Designing a minibinder against a Hydra pleckstrin homology domain protein

How does a small helical protein grip a surface where lysines and arginines surround a loop bearing exposed valines? Charged groups need partners or water, while valines favor being covered, and a binder has to accommodate both within a small area. That is the problem posed by this site on pleckstrin homology domain-containing family A member 1-like, from Hydra vulgaris.

Here is the target sequence: MVFRKPIAKENILEGWCWKQGGVVKNWKRRYFRLSNGELSYYDTEHVKDPIRTIMMKHVKSVNILQKYCQRPILLELKTDKRNFFIQPEDEKDLTKWKNAIEKCLSQSSRFYHRSGSL

And here is the starting binder, 94 residues long: MKKKTKHQLDNAGEDMAYFIITGNYKNLKEQVEEFLKMSEEEKKLALKYIVYHLYANEHGLLPSDEEEEKFVEKATDEEAKEVLKEVMEIVKNV

Folding the sequences together gives this model.
Amino acid sequence: MVFRKPIAKENILEGWCWKQGGVVKNWKRRYFRLSNGELSYYDTEHVKDPIRTIMMKHVKSVNILQKYCQRPILLELKTDKRNFFIQPEDEKDLTKWKNAIEKCLSQSSRFYHRSGSL
Amino acid sequence: MKKKTKHQLDNAGEDMAYFIITGNYKNLKEQVEEFLKMSEEEKKLALKYIVYHLYANEHGLLPSDEEEEKFVEKATDEEAKEVLKEVMEIVKNV
């Protein structure tokens, strides 16, 4: 058997999501990529430079919220500075996104926080 | 020194506006410290993004990305200076 290094997964999950603005509470359609402990979003899947990169090590928890801001179901990412509200465009993907993000949180946990779920 | 993109300057402006609105002045002070390291051109643009975010929030507006950029292009240096004065006064006592 040939010994192999663990393969770091570059793109764990990607797709279109609605994201609420931080100050201006509009809902904007953004392309999200979760890779290497980073959640980035872009104007489209073809754009090289992300609008913002959220480091999973700064995310305290990911939560499912129901009937928030007139949306039946969405994800809340709590960070030490502000929260992010994201709704996958395909509602069947909500659990995939939550689980993928939670996996990143457990891998990034330090002695201050062992779990990303609240 | 690495040049910041428009998105990074908008993010800086959004975050500072967020901390002003929510009264999180400790986080505002930390963000201001990073802001002060920017070039003069970058600082000016970041301040215009703060002007945008505060204005749109105050008036309950939900502009598109295109409308945001048009606003920022039209924001004046005087508006940017006034926001800077307010921000520096807030963090002075934190």

Every structure and binding effect here is computed, presumably a reasonable guess, but never measured. Each round makes one or more swaps in the best binder so far, which we call the reference.

Round one pairs E14W with D65Q. In the binder's first helix, E14 hydrogen bonds to the backbone of target G22, rests against target V23 and forms salt bridges with target R52 and R82. D65, in the fourth helix, pairs with target K28 and R30, though it lies near the target's acidic D43. Predicted affinity decreases sharply, and the binder can no longer be placed reliably. Removing acids from a basic site is the likely cause, but we cannot divide the blame.

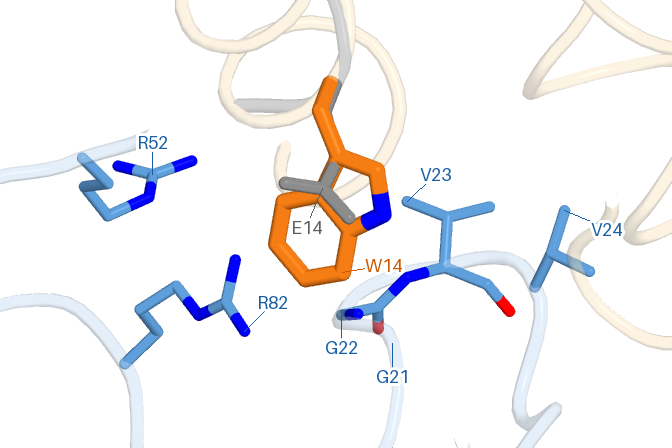
E14W laid onto the reference pose, with the old side chain in gray, the new one in orange, and target residues including G22, V23, R52 and R82 in blue. In every panel, a dashed line is a polar contact in that particular model; only those that persist from model to model count as bonds in the text.

Round two tries E14L alone, replacing the glutamate that links the target's valine loop to its arginines. This is expected to hurt badly. No dependable pose emerges. Leucine could cover a valine, but it offers neither charge nor a side-chain hydrogen bond, which suggests that those polar contacts matter.

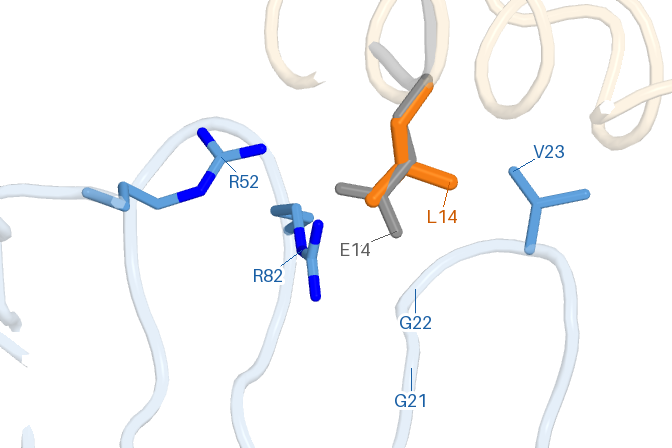
E14L overlaid on the reference pose, beside target G22, V23, R52 and R82.

In round three, F19Q replaces a first-helix ring that lies against target K81. The result is a large decrease in predicted affinity, with the binding arrangement left uncertain. Lysine has a long hydrocarbon stem, and phenylalanine probably covers it better than polar glutamine can.

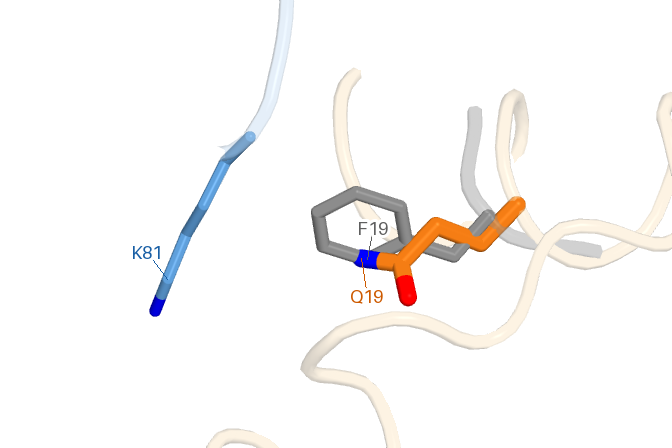
F19Q overlaid on the reference pose, beside target K81.

Round four combines E14D, which shortens the acid facing the target's arginines, with A17F, at a first-helix alanine that grazes target V23. Predicted affinity falls steeply. There is no trustworthy pose to inspect. Aspartate may fail to reach, or the new ring may crowd the loop, or both.

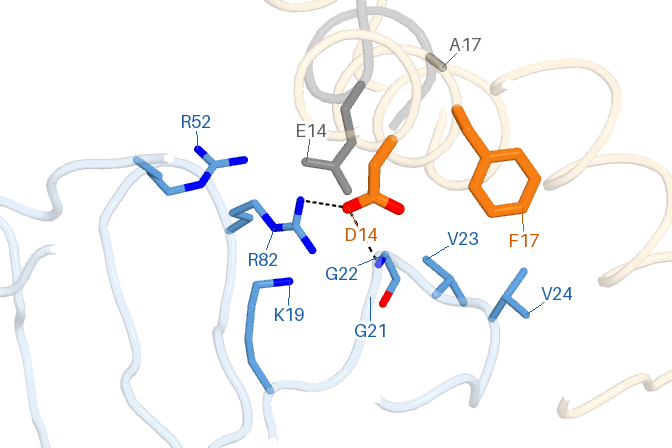
E14D and A17F, with target G22, V23, R52 and R82.

Round five moves to the binder's third helix with Y52W, where tyrosine leans on target V24. The swap is expected to hurt. Tryptophan finds no lasting contact, and although binder Q8 and N11 gain hydrogen bonds, salt bridges to target K28 and R52 are lost. Perhaps the larger ring fits poorly and shifts the binder.

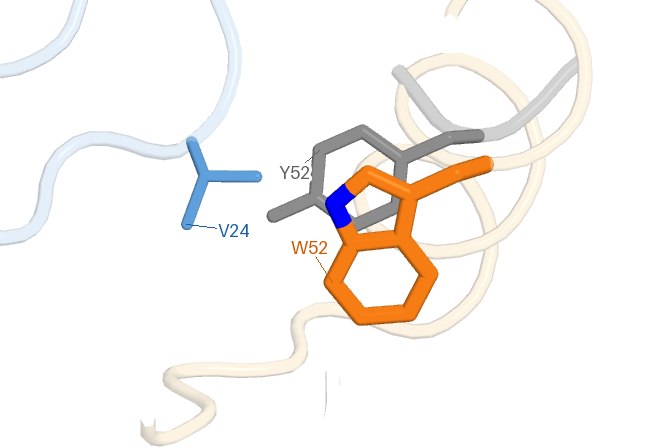
Y52W near target V24.

Round six brings E14V and N27R. E14 is the partner of target R52 and R82, while N27, in the second helix, only brushes target D80 and K81. Together they greatly decrease predicted affinity and leave the pose unresolved. Losing the glutamate could be enough to explain this, so we learn little about the arginine.

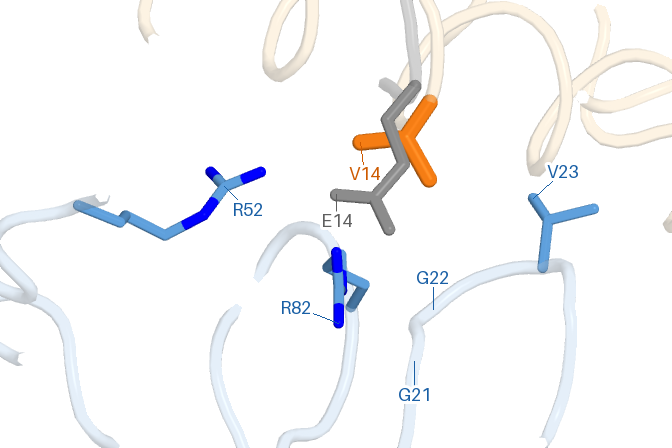
E14V among target G22, V23, R52 and R82.

Round seven tests N11M. This first-helix asparagine hydrogen bonds to the backbone of target I51 and touches target R52. Predicted affinity is essentially unchanged. Methionine still lies against that arginine, but the hydrogen bond goes, as does the bridge from binder D15 to target R82. Packing may be sufficient here, though the swap is not kept.

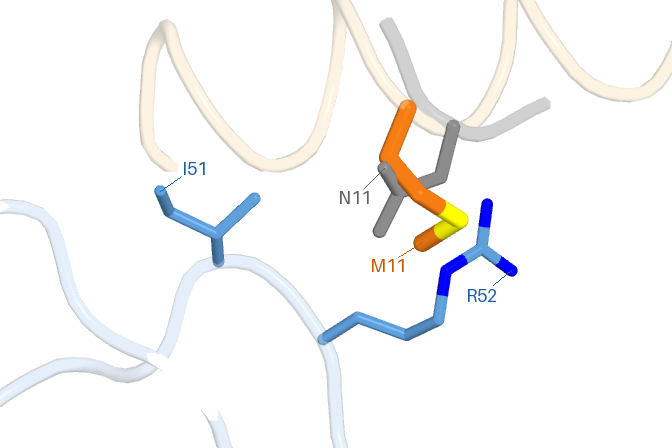
N11M beside target I51 and R52.

In round eight, E14I puts a branched hydrocarbon where glutamate meets the target's loop and arginines. It is expected to hurt severely, and the binder finds no convincing placement. As with leucine, nonpolar bulk seems unable to replace the carboxylate.

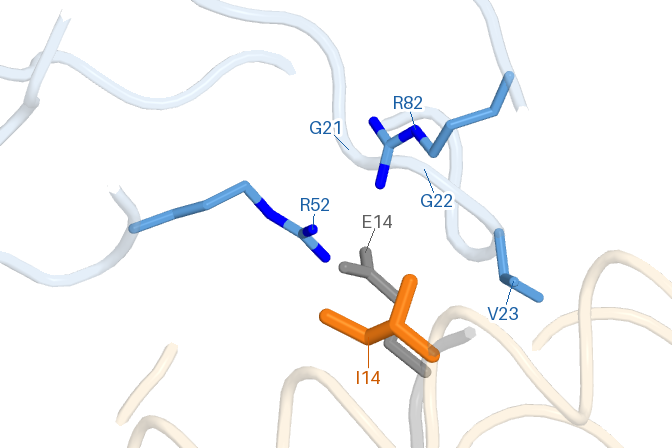
E14I with target G22, V23, R52 and R82.

Round nine joins F19L, at the ring covering target K81, with L62F, at a binder loop residue touching target K25. Predicted affinity decreases. F62 reaches target K25 and N26, but L19 has no stable contact, and the salt bridges to target K28 disappear. Round three makes the missing F19 ring a suspect, although this pair cannot establish that.

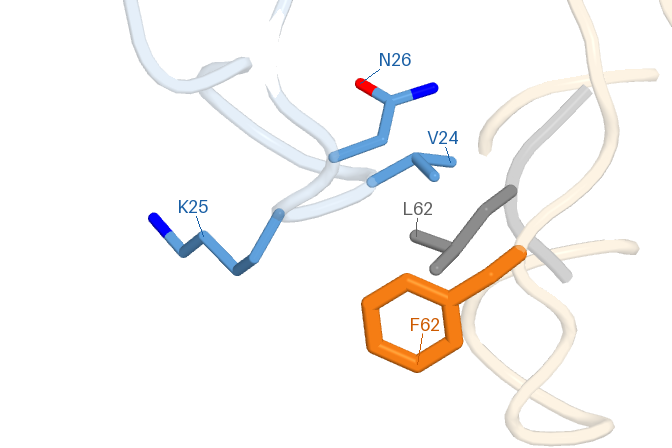
L62F alongside target V24, K25 and N26.

With Y52R, round ten exchanges the ring on target V24 for a flexible cation. We see a decrease in predicted affinity. Arginine makes no sustained contact, and the first helix rearranges its contacts, with binder E14 releasing target R52. A charged group is presumably a poor cover for valine.

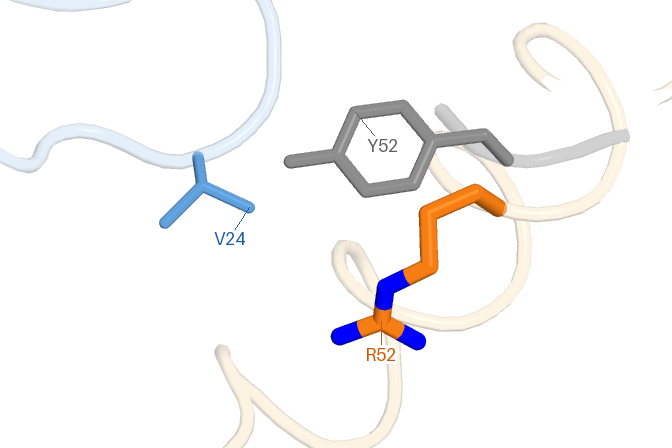
Y52R near target V24.

Round eleven makes E68D, shortening a fourth-helix acid that pairs with target K28. This is expected to hurt. Reduced reach is a plausible reason, but the pose is too uncertain to confirm it. Our reference is still the starting design.

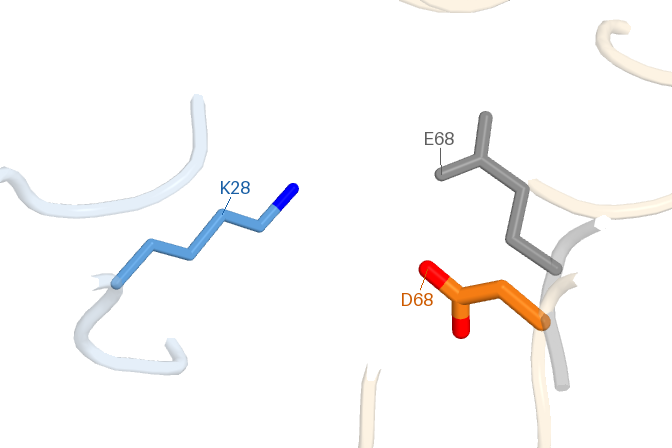
E68D near target K28.

Round twelve tries A80V, at a fifth-helix alanine with no regular target contact. Predicted affinity increases, and this design becomes the reference. Valine makes no such contact either, so the interface does not explain the gain. Better packing within the binder is one possibility.

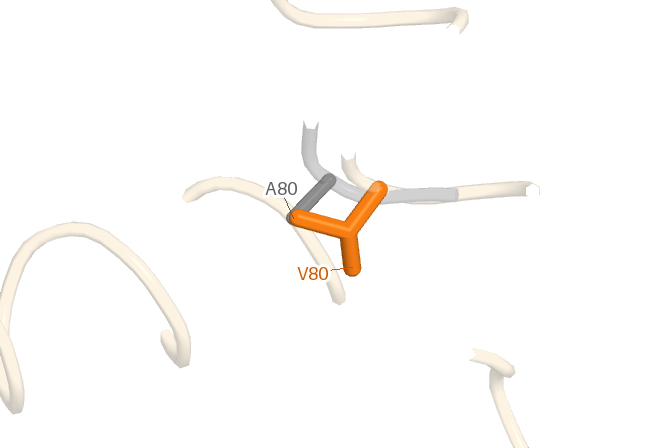
A80V, with no target residue near enough to draw.

Round thirteen introduces P63T in the binder's loop, where the backbone hydrogen bonds to target N26. Predicted affinity holds about level. Threonine preserves that bond, as a backbone interaction would allow, while binder E14 loses its bridge to target R52. The reference keeps proline.

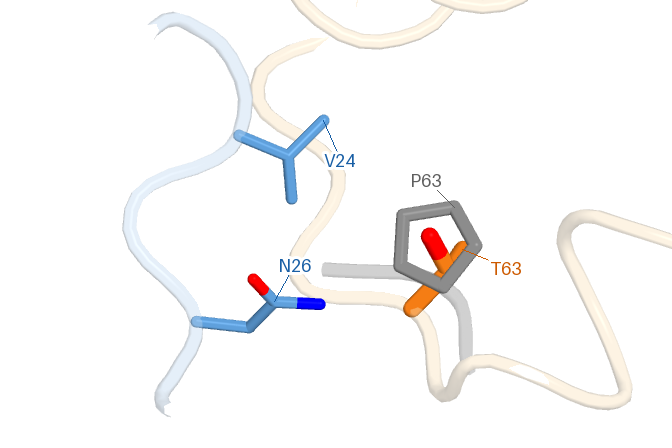
P63T beside target V24 and N26.

Round fourteen combines Q31E and Y52F. Q31, in the second helix, has no settled target partner, and Y52 rests on target V24. The pair is expected to help, and both swaps enter the reference. E31 now forms a salt bridge with target K81, while F52 stays on the valine. Binder E14 gains a hydrogen bond to the backbone of target V23, and binder P63 meets target V24, although binder N57 and E68 release target V23 and K28, respectively. The added charge, the removed hydroxyl or both could be responsible.

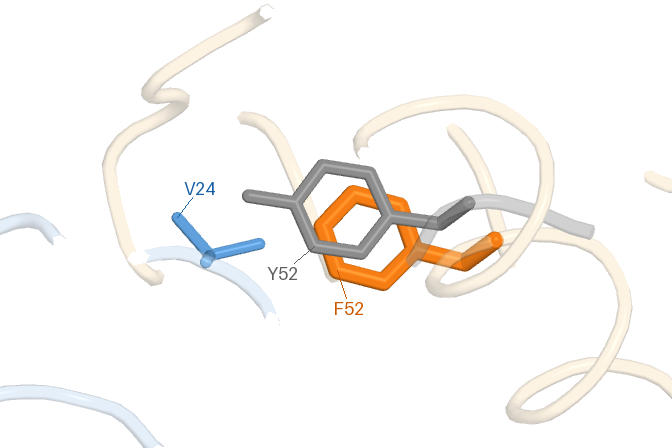
Y52F near target V24.

In round fifteen, F52R replaces that phenylalanine on target V24. Predicted affinity goes down. Arginine only skims the valine, binder L62 and P63 come away from it too, and the hydrogen bond to target V23 is lost. Binder E68 regains target K28, but that apparently cannot make up for uncovering the loop.

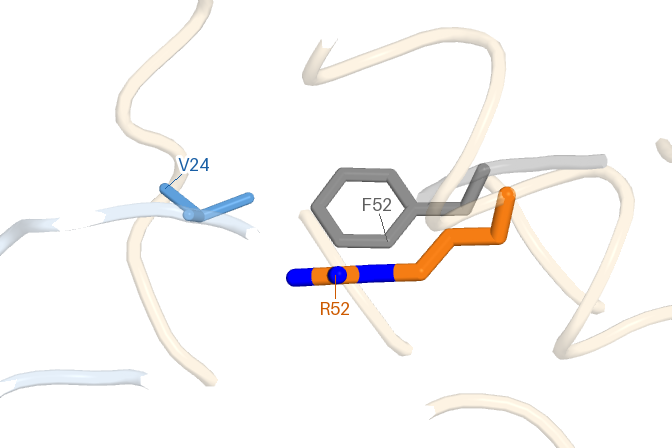
F52R near target V24.

Round sixteen tries F52I, offering target V24 an aliphatic side chain in place of the ring. The decrease in predicted affinity is large. Isoleucine has no persistent target contact, and binder L62 also leaves the valine. Across the variants here, a six-membered aromatic ring seems to supply a shape and reach that hydrophobicity alone does not.

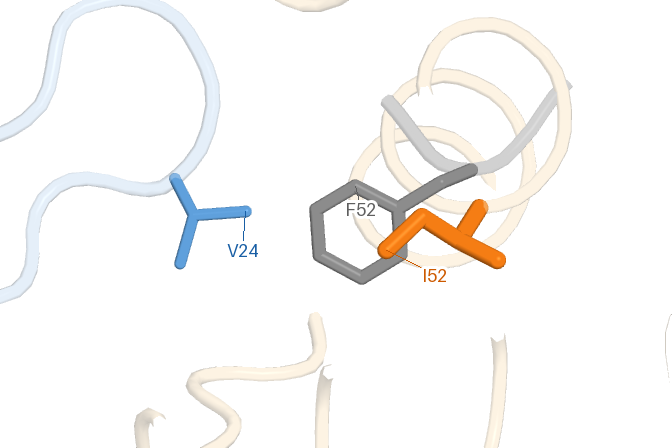
F52I near target V24.

Round seventeen moves next door with H53I, at a third-helix histidine lying against target V23. The swap is expected to hurt. Isoleucine still touches that valine, but binder E14 loses its packing and hydrogen bond there, and binder E31 parts from target K81, despite new contacts at target K28. A branched side chain may disturb the loop where a flat ring fits.

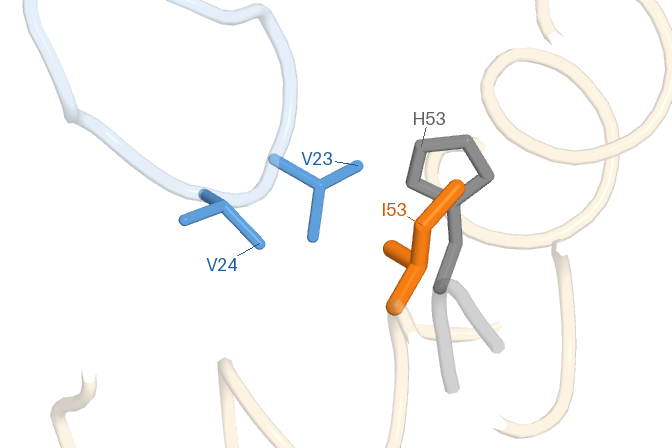
H53I beside target V23 and V24.

Round eighteen pairs H7R with L62F. H7, in the first helix, touches target I51, and L62 now lies against target V24 and K25. Predicted affinity hardly moves, so neither is kept. R7 retains target I51 and bridges to target D43, but approaches the positive target R30. F62 trades target V24 for N26, and binder E14 loses target R52. Gains and losses may simply cancel.

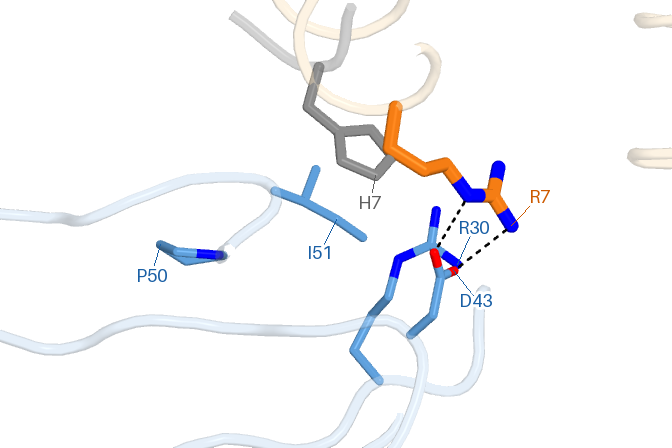
H7R among target R30, D43, P50 and I51.

Round nineteen makes H53F, replacing the histidine on target V23 with a nonpolar ring. Predicted affinity increases, and the swap is kept. Phenylalanine covers both target V23 and V24, while binder N27 slips off target K81. Set beside the isoleucine result, this suggests that the site favors a side chain that is flat as well as hydrophobic.

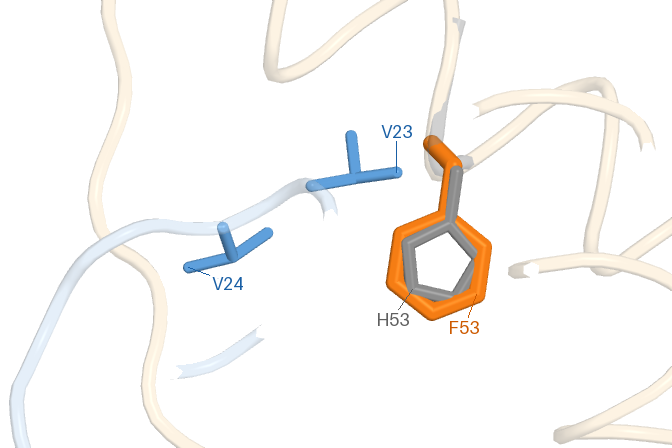
H53F beside target V23 and V24.

That gives us the best design overall, carrying Q31E, Y52F, H53F and A80V. Its interface is modelled with confidence, and its predicted affinity is far above that of the start.

Here is its sequence: MKKKTKHQLDNAGEDMAYFIITGNYKNLKEEVEEFLKMSEEEKKLALKYIVFFLYANEHGLLPSDEEEEKFVEKATDEEVKEVLKEVMEIVKNV

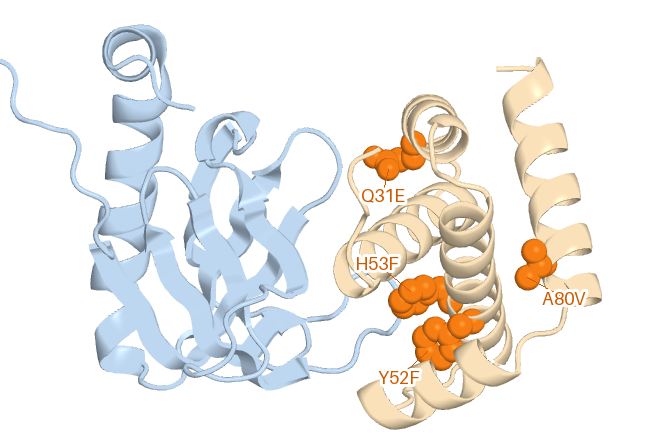
The whole final complex, with the target pale blue, the binder pale orange and the side chains changed from the start as orange spheres.

So what does this target want? The predictions favor aromatic cover for its valine loop and acids for its basic side chains. Binder F52 and F53 cover target V24 and V23, supported by binder Y18, I21, L62 and P63. Binder E14 ties the loop's backbone to target R52 and R82, and every design that replaces it has much lower predicted affinity. Target K81 is met by the binder's F19 ring and its acids E30 and E31. Binder D15 and D65 add salt bridges, while binder H7 and N11 hold the strand at target I51.

The predictions tolerate methionine at binder position 11 and threonine at 63. They prefer valine at 80 for reasons the contacts leave open, and preferred glutamate to aspartate at 68 in the starting design, though its salt bridge is absent at the end. They argue against removing E14 or the ring at 19, against arginine, isoleucine or tryptophan at 52, and against trading the flat ring at 53 for a branched side chain.